Mutating a minibinder against a cation:proton antiporter regulatory subunit

The target was a cation:proton antiporter regulatory subunit from an Actinomycetes bacterium, possibly just one domain of it.

Target sequence: MSVHEEELPGIGRKFELVVGKGERIDVVIHHSGRRDLYVFERNAEDPSTVLKFTDDQARRLGAVLSGAYFKPAVVEEIEALIGEFALDWITLTEESPATGRSLAKLQVRKRTQMSVIAIVRTGATITAPDPDEVLRAGDRLVAVGPQQHFNGFLSFMLG

Starting binder sequence: SELNKLFIKLIIKFVKILNEFEEKPLSPEQLEEVIEFIENQDPDKPAEEIIEEVADFLPQFFNMSKEQLIKQFTNLYKNMKEFKEDQ

The two are predicted to dock like this:
């Protein structure tokens, strides 16, 4: 999961998150410190809700969301581990630097700290792929490893 | 064990990823059935037993053999365990 960021010249910065089942939240942080929050239903072009925050109100909401006041005990240890361990995927294209090479040739685990555990192709899934397996355009690579390294893995494999 | 609780959650996430890639994804009811089966695995069993039961169950829903699934989940478990040991 990533936060998409966009600069809004003269205004501030916009951040977009996908939440729930495809809903989106856009947050515009103005240079003044105000925040505008836009909620979009799945596939909607217009927001269903717009909320405006002062800087102080936004920071208070952030503290509540981050668990500063209450952290559910039953989830804390396991959810922290899940959040630190990535299990996610990428799709190769013809332009991807990794296309046409093997996992071994690329030294994916050594260079990225991520391991490719499956390759999904049309009509087939290659489980626990052999390091010599040659990657192809259109392959969906399922990878595991430290969450902090996933963006580096994505950049290394897709360019 | 706590490690096996994490493993069970990772198996579920992997299955959801596979379902996203299917030309004919499972219905919501079928996917819920699969997730429930995996969620109900006993985390106090050896991981090998959890893998065996899940790998025996999943081929009726996905085009993967029991042997492929055992290999897949054994590899997932190994990667998860190595990550935990490095902490």
């Amino acid at each position: 999961m990533s936060v998409h960021e966009e600069e809004l010249p003269g205004i501030g910065r916009k951040f977009e998150l996908v939440v729930g089942k495809g809903e989106r939240i856009d947050v515009v942080i103005h240079h003044s410190g105000r925040r505008d929050l836009y909620v979009f239903e799945r596939n909607a072009e217009d927001p269903s809700t717009v909320l405006k925050f002062t800087d102080d109100q936004a920071r208070r909401l952030g503290a509540v969301l981050s668990g500063a006041y209450f952290k559910p005990a039953v989830v804390e240890e396991i959810e922290a581990l899940i959040g630190e361990f990535a299990l996610d995927w990428i799709t190769l294209t013809e332009e991807s630097p990794a296309t046409g090479r093997s996992l071994a040739k690329l030294q994916v685990r050594k260079r990225t700290q991520m391991s490719v555990i499956a390759i999904v192709r049309t009509g087939a899934t290659i489980t626990a792929p052999d390091p010599d397996e040659v990657l192809r355009a259109g392959d969906r690579l399922v990878a595991v490893g430290p969450q902090q390294h996933f963006n580096g893995f994505l950049s290394f494999m897709l360019g | 064990s706590e490690l096996n609780k994490l493993f069970i959650k990772l198996i579920i996430k992997f299955v959801k990823i596979l379902n996203e890639f299917e030309e004919k994804p499972l219905s919501p009811e079928q996917l819920e059935e699969v997730i429930e089966f995996i969620e109900n695995q006993d985390p106090d069993k050896p991981a090998e037993e959890i893998i065996e039961e899940v790998a025996d169950f999943l081929p009726q829903f996905f085009n993967m053999s029991k042997e492929q699934l055992i290999k897949q989940f054994t590899n997932l478990y190994k990667n998860m365990k190595e990550f935990k040991e490095d902490q």

Nothing was measured in a lab, so every structure and outcome here is a computed prediction.

The first variant changed Lys13 to Asn in the binder's first helix and Phe83 to Tyr in its fourth. With these introduced, the predicted affinity fell. Asn13 still touched the target's Leu87 but lacked the lysine's hydrogen bond to that residue's backbone. Tyr83 stayed against target Phe85 and Pro146, trading contact with Glu84 for a hydrogen bond to the backbone of Gln113. Either mutation could have been responsible.

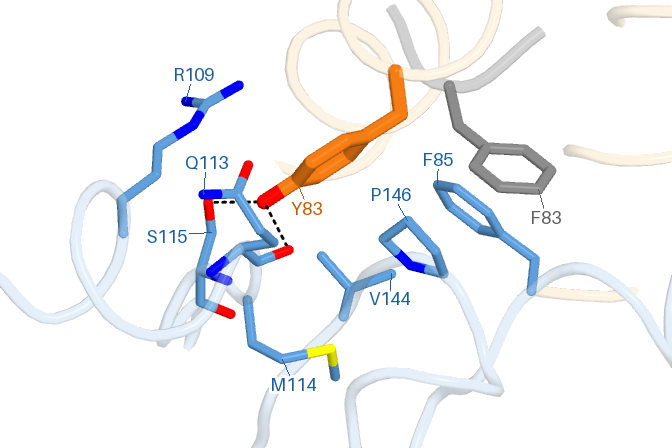
Phe83 to Tyr near target Phe85, Gln113 and Pro146, with the old side chain gray, the new one orange and target residues blue. In every panel, a dashed line is a polar contact in that particular model; the discussion ignores those that don't recur across predictions.

The next variant paired Asn79 to Gln with Phe83 to Tyr, both in the fourth helix. The change seemed to hurt predicted binding. The longer Gln79 kept a hydrogen bond to target Ser115 but not to Arg109, and binder Glu82 lost its salt bridge to that arginine. Tyr83 now hydrogen-bonded to the target's Glu84 backbone, which evidently did not compensate.

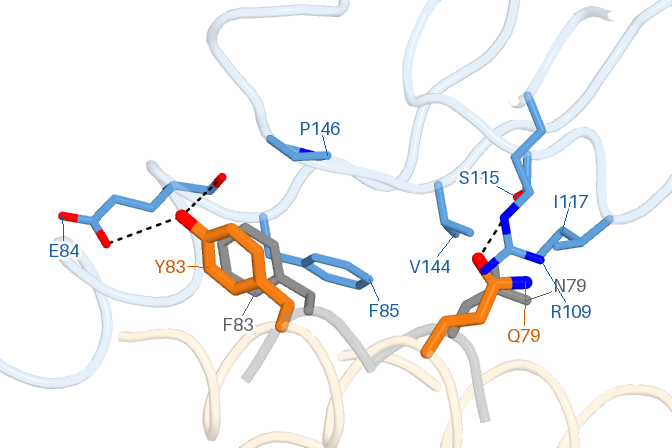
Asn79 to Gln and Phe83 to Tyr, with target Glu84, Phe85, Arg109 and Ser115.

Once Gln72 to Phe and Phe83 to Met were made in the same helix, the binder was predicted to grip more loosely than the running best, still the starting design. Phe72 lay against target Ile117, Ala118 and Thr127 but could not make glutamine's hydrogen bond to the Ile117 backbone. Met83 kept target Phe85 but left Glu84 and Pro146 for Met114, Val144 and Gly145. A flexible chain may have suited this site less than a ring.

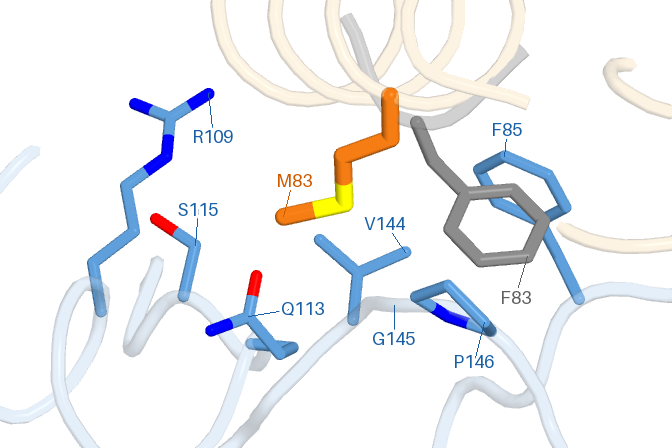
Phe83 to Met near target Phe85, Val144 and Pro146, with the old binder laid onto the new pose.

Gln68 to Arg, also in the fourth helix, pushed predicted binding downward. Both side chains hydrogen-bonded to the backbone of target Thr125. Elsewhere, binder Met80 lost target Phe85 and binder Phe83 reached Ser115, but these shifts offered no clear explanation.

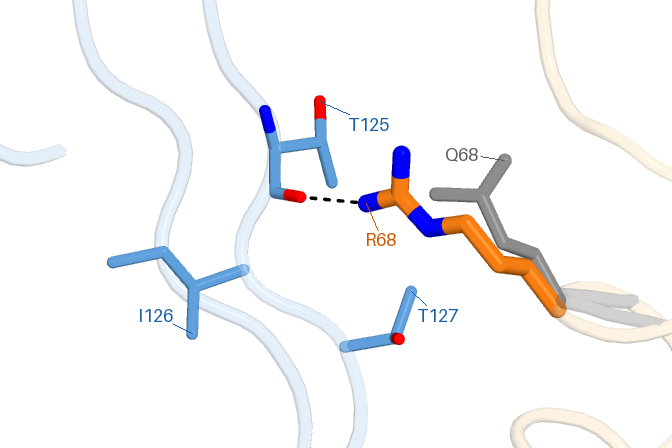
Gln68 to Arg beside target Thr125 and Thr127, with the old binder laid onto the new pose.

With Leu10 to Val in the first helix and Phe83 to Asp in the fourth, the modelled affinity dropped. The shorter Val10 touched target Leu87 but no longer Phe85. Asp83 formed a salt bridge with target Arg109, yet it also put a charge beside the nonpolar Phe85 and Pro146. Lost hydrophobic cover plausibly outweighed the new charge pairing.

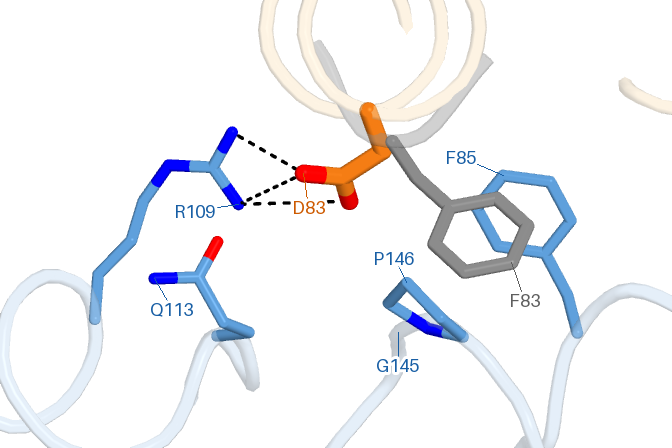
Phe83 to Asp near target Phe85, Arg109 and Pro146, with the old binder laid onto the new pose.

The Lys9 to Ala change, in the first helix, seemed to help predicted binding, and this variant became the running best. Both residues rested against Ile78 and Ile82 on a target helix. Alanine favors helices and carries no charge, so it probably suited that greasy surface better. Binder Glu39 also gained contact with target Val74.

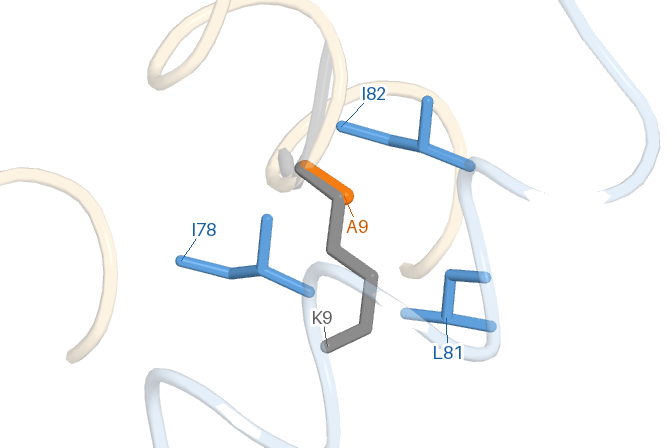
Lys9 to Ala facing target Ile78, Leu81 and Ile82, with the old binder laid onto the new pose.

Once Phe21 to Trp in the first helix and Glu32 to Ile in the second were made, the binder was expected to hold the target less tightly than the running best. Trp21 kept target Trp89, Val120 and Arg140 and added Val142, while Ile32 settled against target Phe70. However, binder Phe14 lost target Ile117, so the larger ring may have disturbed neighboring packing.

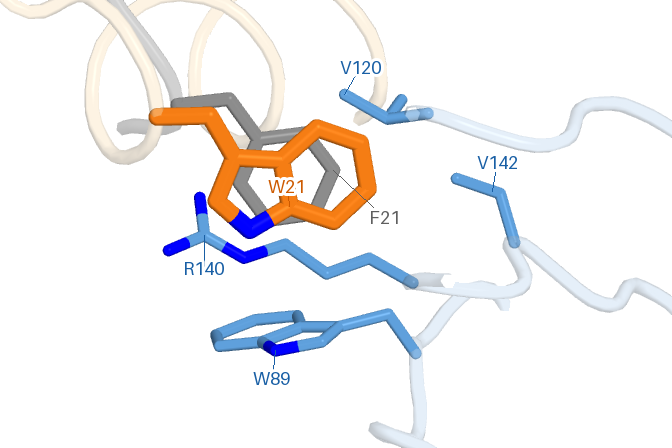
Phe21 to Trp among target Trp89, Val120, Arg140 and Val142.

Lys5 to Met together with Phe21 to Leu, both in the first helix, pushed predicted binding upward, and the pair was carried forward. Lys5 had only grazed target Leu81, whereas Met5 laid a nonpolar chain across Val74 and Ile78. Leu21 retained the phenylalanine's partners, target Trp89, Val120 and Arg140. The methionine's new packing was an appealing explanation, but neither mutation was tested alone.

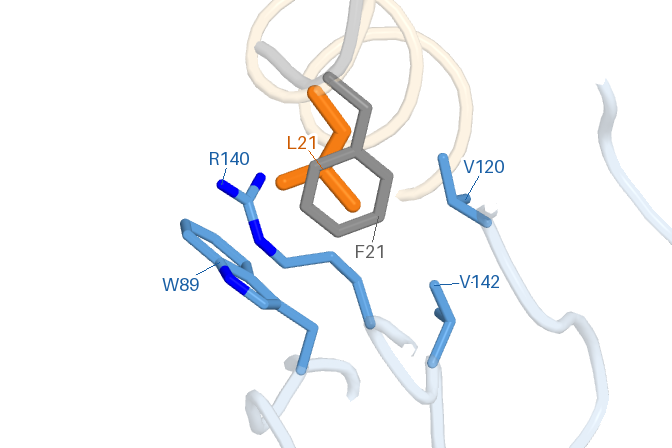
Phe21 to Leu among target Trp89, Val120 and Arg140, with the old binder laid onto the new pose.

With Glu20 to His in the first helix and Leu76 to Val in the fourth, the computed affinity declined. His20 leaned on target Trp89 as the glutamate had, and Val76 met target Ile117, which the leucine had only brushed. The cost may have been indirect, since binder Met5 lost target Val74 and binder Gln72 lost its hydrogen bond to Ile117.

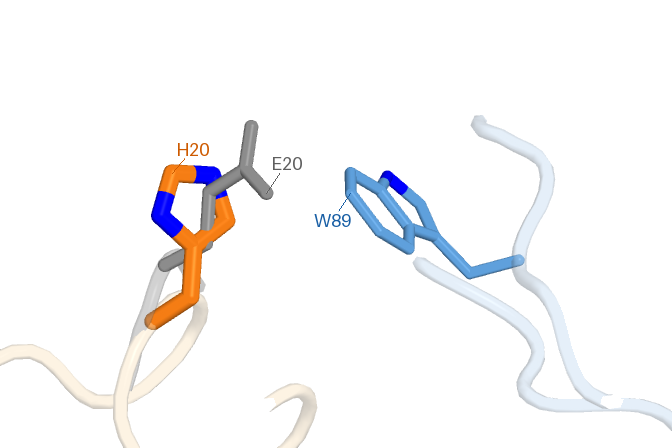
Glu20 to His beside target Trp89.

The Asn79 to Val change seemed to do nothing to predicted binding, and it was not kept. Valine gave up the hydrogen bonds to target Arg109 and Ser115, lying against Ser115 and Val144 instead. Those bonds therefore looked dispensable, which made the missing bond from position 79 to Arg109 a poor explanation for the earlier Gln79 result.

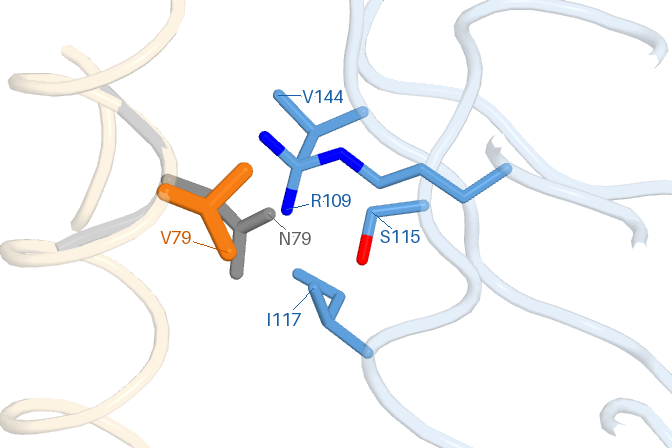
Asn79 to Val near target Arg109, Ser115 and Val144.

Once Asn75 to Leu and Phe83 to Trp were made in the fourth helix, the binder was predicted to grip more tightly, giving a new running best. Leu75 kept target Ala128 and added Ile117, a natural partner for a nonpolar side chain. Trp83 held on to target Phe85 and Pro146 while exchanging Arg109, Val144 and Gly145 for Leu81 and Glu84. Both plausibly buried more hydrophobic surface, though their contributions could not be separated.

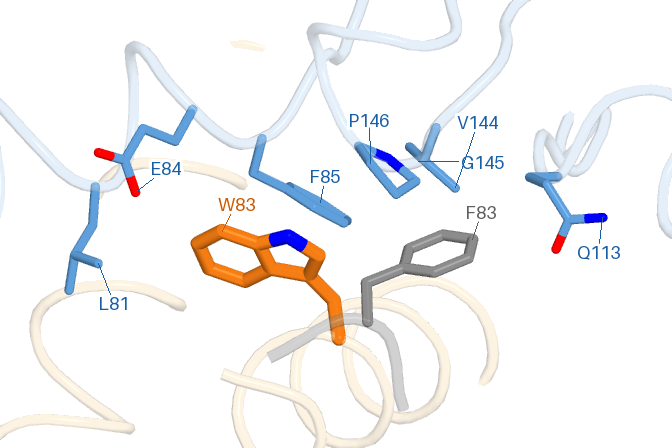
Phe83 to Trp among target Leu81, Glu84, Phe85 and Pro146.

Phe14 to Leu, in the first helix, moved predicted binding essentially nowhere and was set aside. Leu14 kept Leu87 and Ile117 on the target's strands but fell short of Ala118 and Val142. Binder Ile17 picked up Val142, perhaps making up for the smaller side chain.

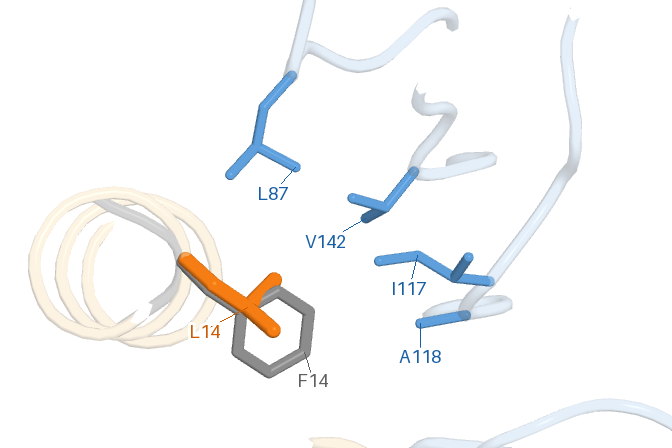
Phe14 to Leu with target Leu87, Ile117, Ala118 and Val142.

With Leu6 to Phe in the first helix and Met80 to Ala in the fourth, the predicted affinity held steady, and the running best stood. Phe6 kept target Leu81 and traded Ile78 for Ile82 and Phe85. Ala80 lost the methionine's contact with Phe85, and binder Met5 left target Val74 and Ile78. Gains and losses may have cancelled.

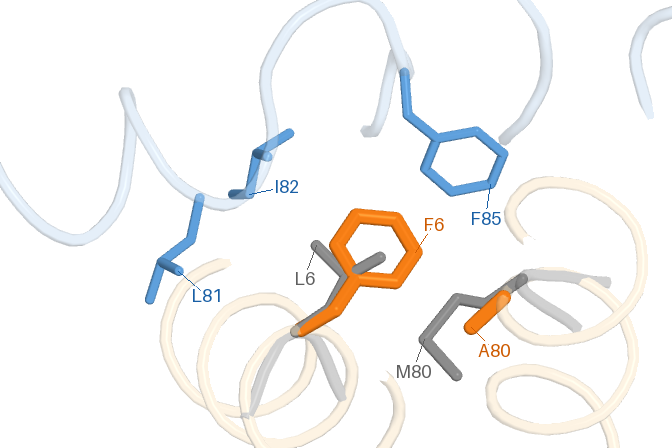
Leu6 to Phe and Met80 to Ala near target Leu81, Ile82 and Phe85, with the old binder laid onto the new pose.

Changing Glu20 to Leu, along with Glu23 to Ile in the loop after the first helix, seemed to make no real difference to predicted binding. Leu20 only skimmed target Trp89, where the glutamate had rested, and position 23 remained marginal to target Thr122 and Gly123. These nonpolar side chains apparently found little to bury, and neither was retained.

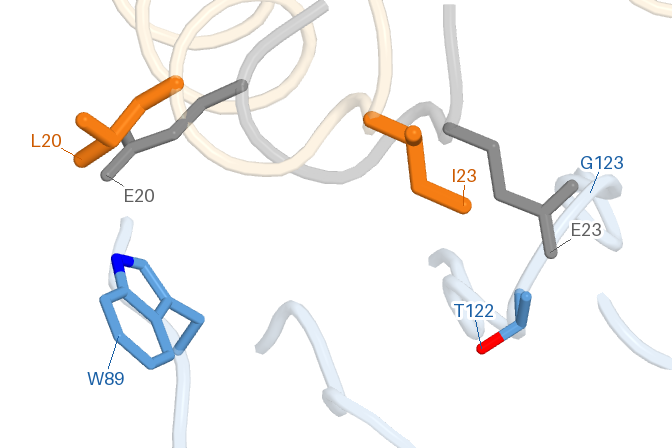
Glu20 to Leu and Glu23 to Ile near target Trp89, Thr122 and Gly123.

Once Phe14 to Met was made, the binder was expected to grip about as tightly as the running best, which stayed unchanged. Met14 reached target Leu87, Ile117 and Val142, missing Ala118. As with leucine, binder Gln72 lost its hydrogen bond to the target's Ala128 backbone at no evident cost. Position 14 did not appear to need a ring.

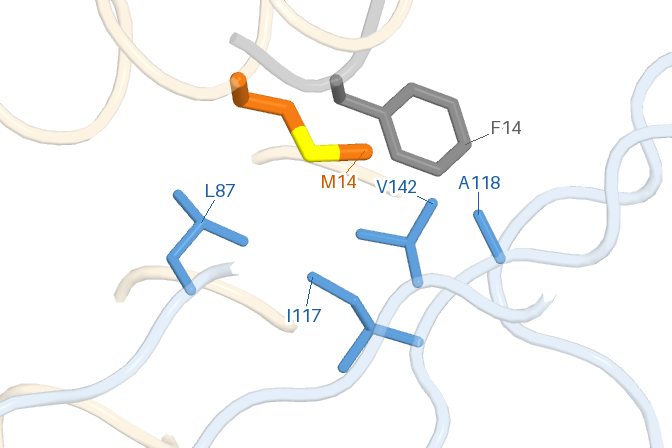
Phe14 to Met with target Leu87, Ile117, Ala118 and Val142.

Glu39 to Ala in the second helix, combined with Gln72 to Leu in the fourth, left predicted binding basically level and was not adopted. Position 39 made no lasting target contact either way. Leu72 replaced hydrogen bonds to the backbones of target Ile117 and Ala128 with nonpolar contact to Ile117, while keeping Thr127. Losing a hydrogen bond here thus seemed insufficient to explain the earlier Phe72 result.

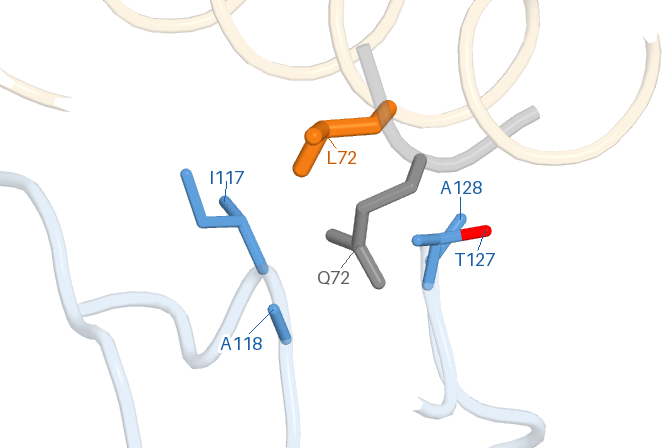
Gln72 to Leu near target Ile117, Thr127 and Ala128, with the old binder laid onto the new pose.

The best design overall carried Lys5 to Met, Lys9 to Ala, Phe21 to Leu, Asn75 to Leu and Phe83 to Trp. It was predicted to bind far better than the starting design, with a confidently modelled interface.

Final binder sequence: SELNMLFIALIIKFVKILNELEEKPLSPEQLEEVIEFIENQDPDKPAEEIIEEVADFLPQFFNMSKEQLIKQFTLLYKNMKEWKEDQ

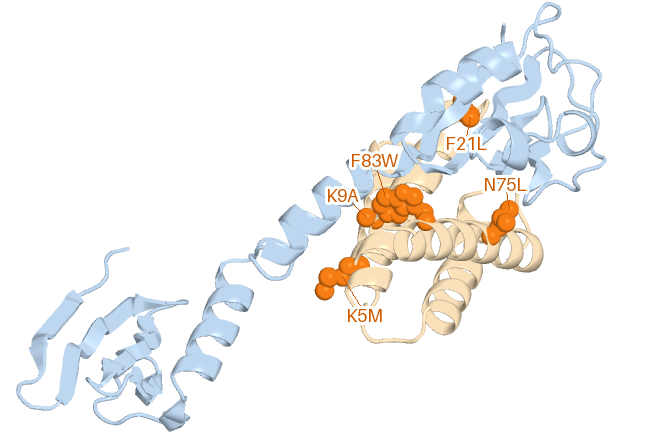
The final complex, with the target pale blue, the binder pale orange and the mutated side chains as orange spheres.

For this target, the predictions favored a largely hydrophobic interface carried by the binder's first and fourth helices. Binder Met5, Leu6 and Ala9 covered the target helix bearing Val74, Ile78, Leu81 and Ile82, and Ala9 was the only gain traced to a single mutation. Binder Leu10, Phe14, Ile17 and Leu21 covered target Phe85, Leu87, Trp89, Ile117, Val120 and Val142, with Leu or Met serving equally well at position 14. On the fourth helix, the favored pairing was Leu75 against target Ile117 and a large aromatic, Trp83, against Leu81, Phe85 and Pro146. Binder Gln72 and Asn79 supplied hydrogen bonds but tolerated Leu and Val respectively, and Glu82 paired with target Arg109.

The predictions argued against Lys at binder position 9 and Arg at 68. Less certainly, because they came paired with other mutations, they disfavored Tyr, Met or Asp at 83, Val at 10, Trp at 21 and Phe at 72. Making the peripheral positions 20 and 23 nonpolar brought no predicted benefit.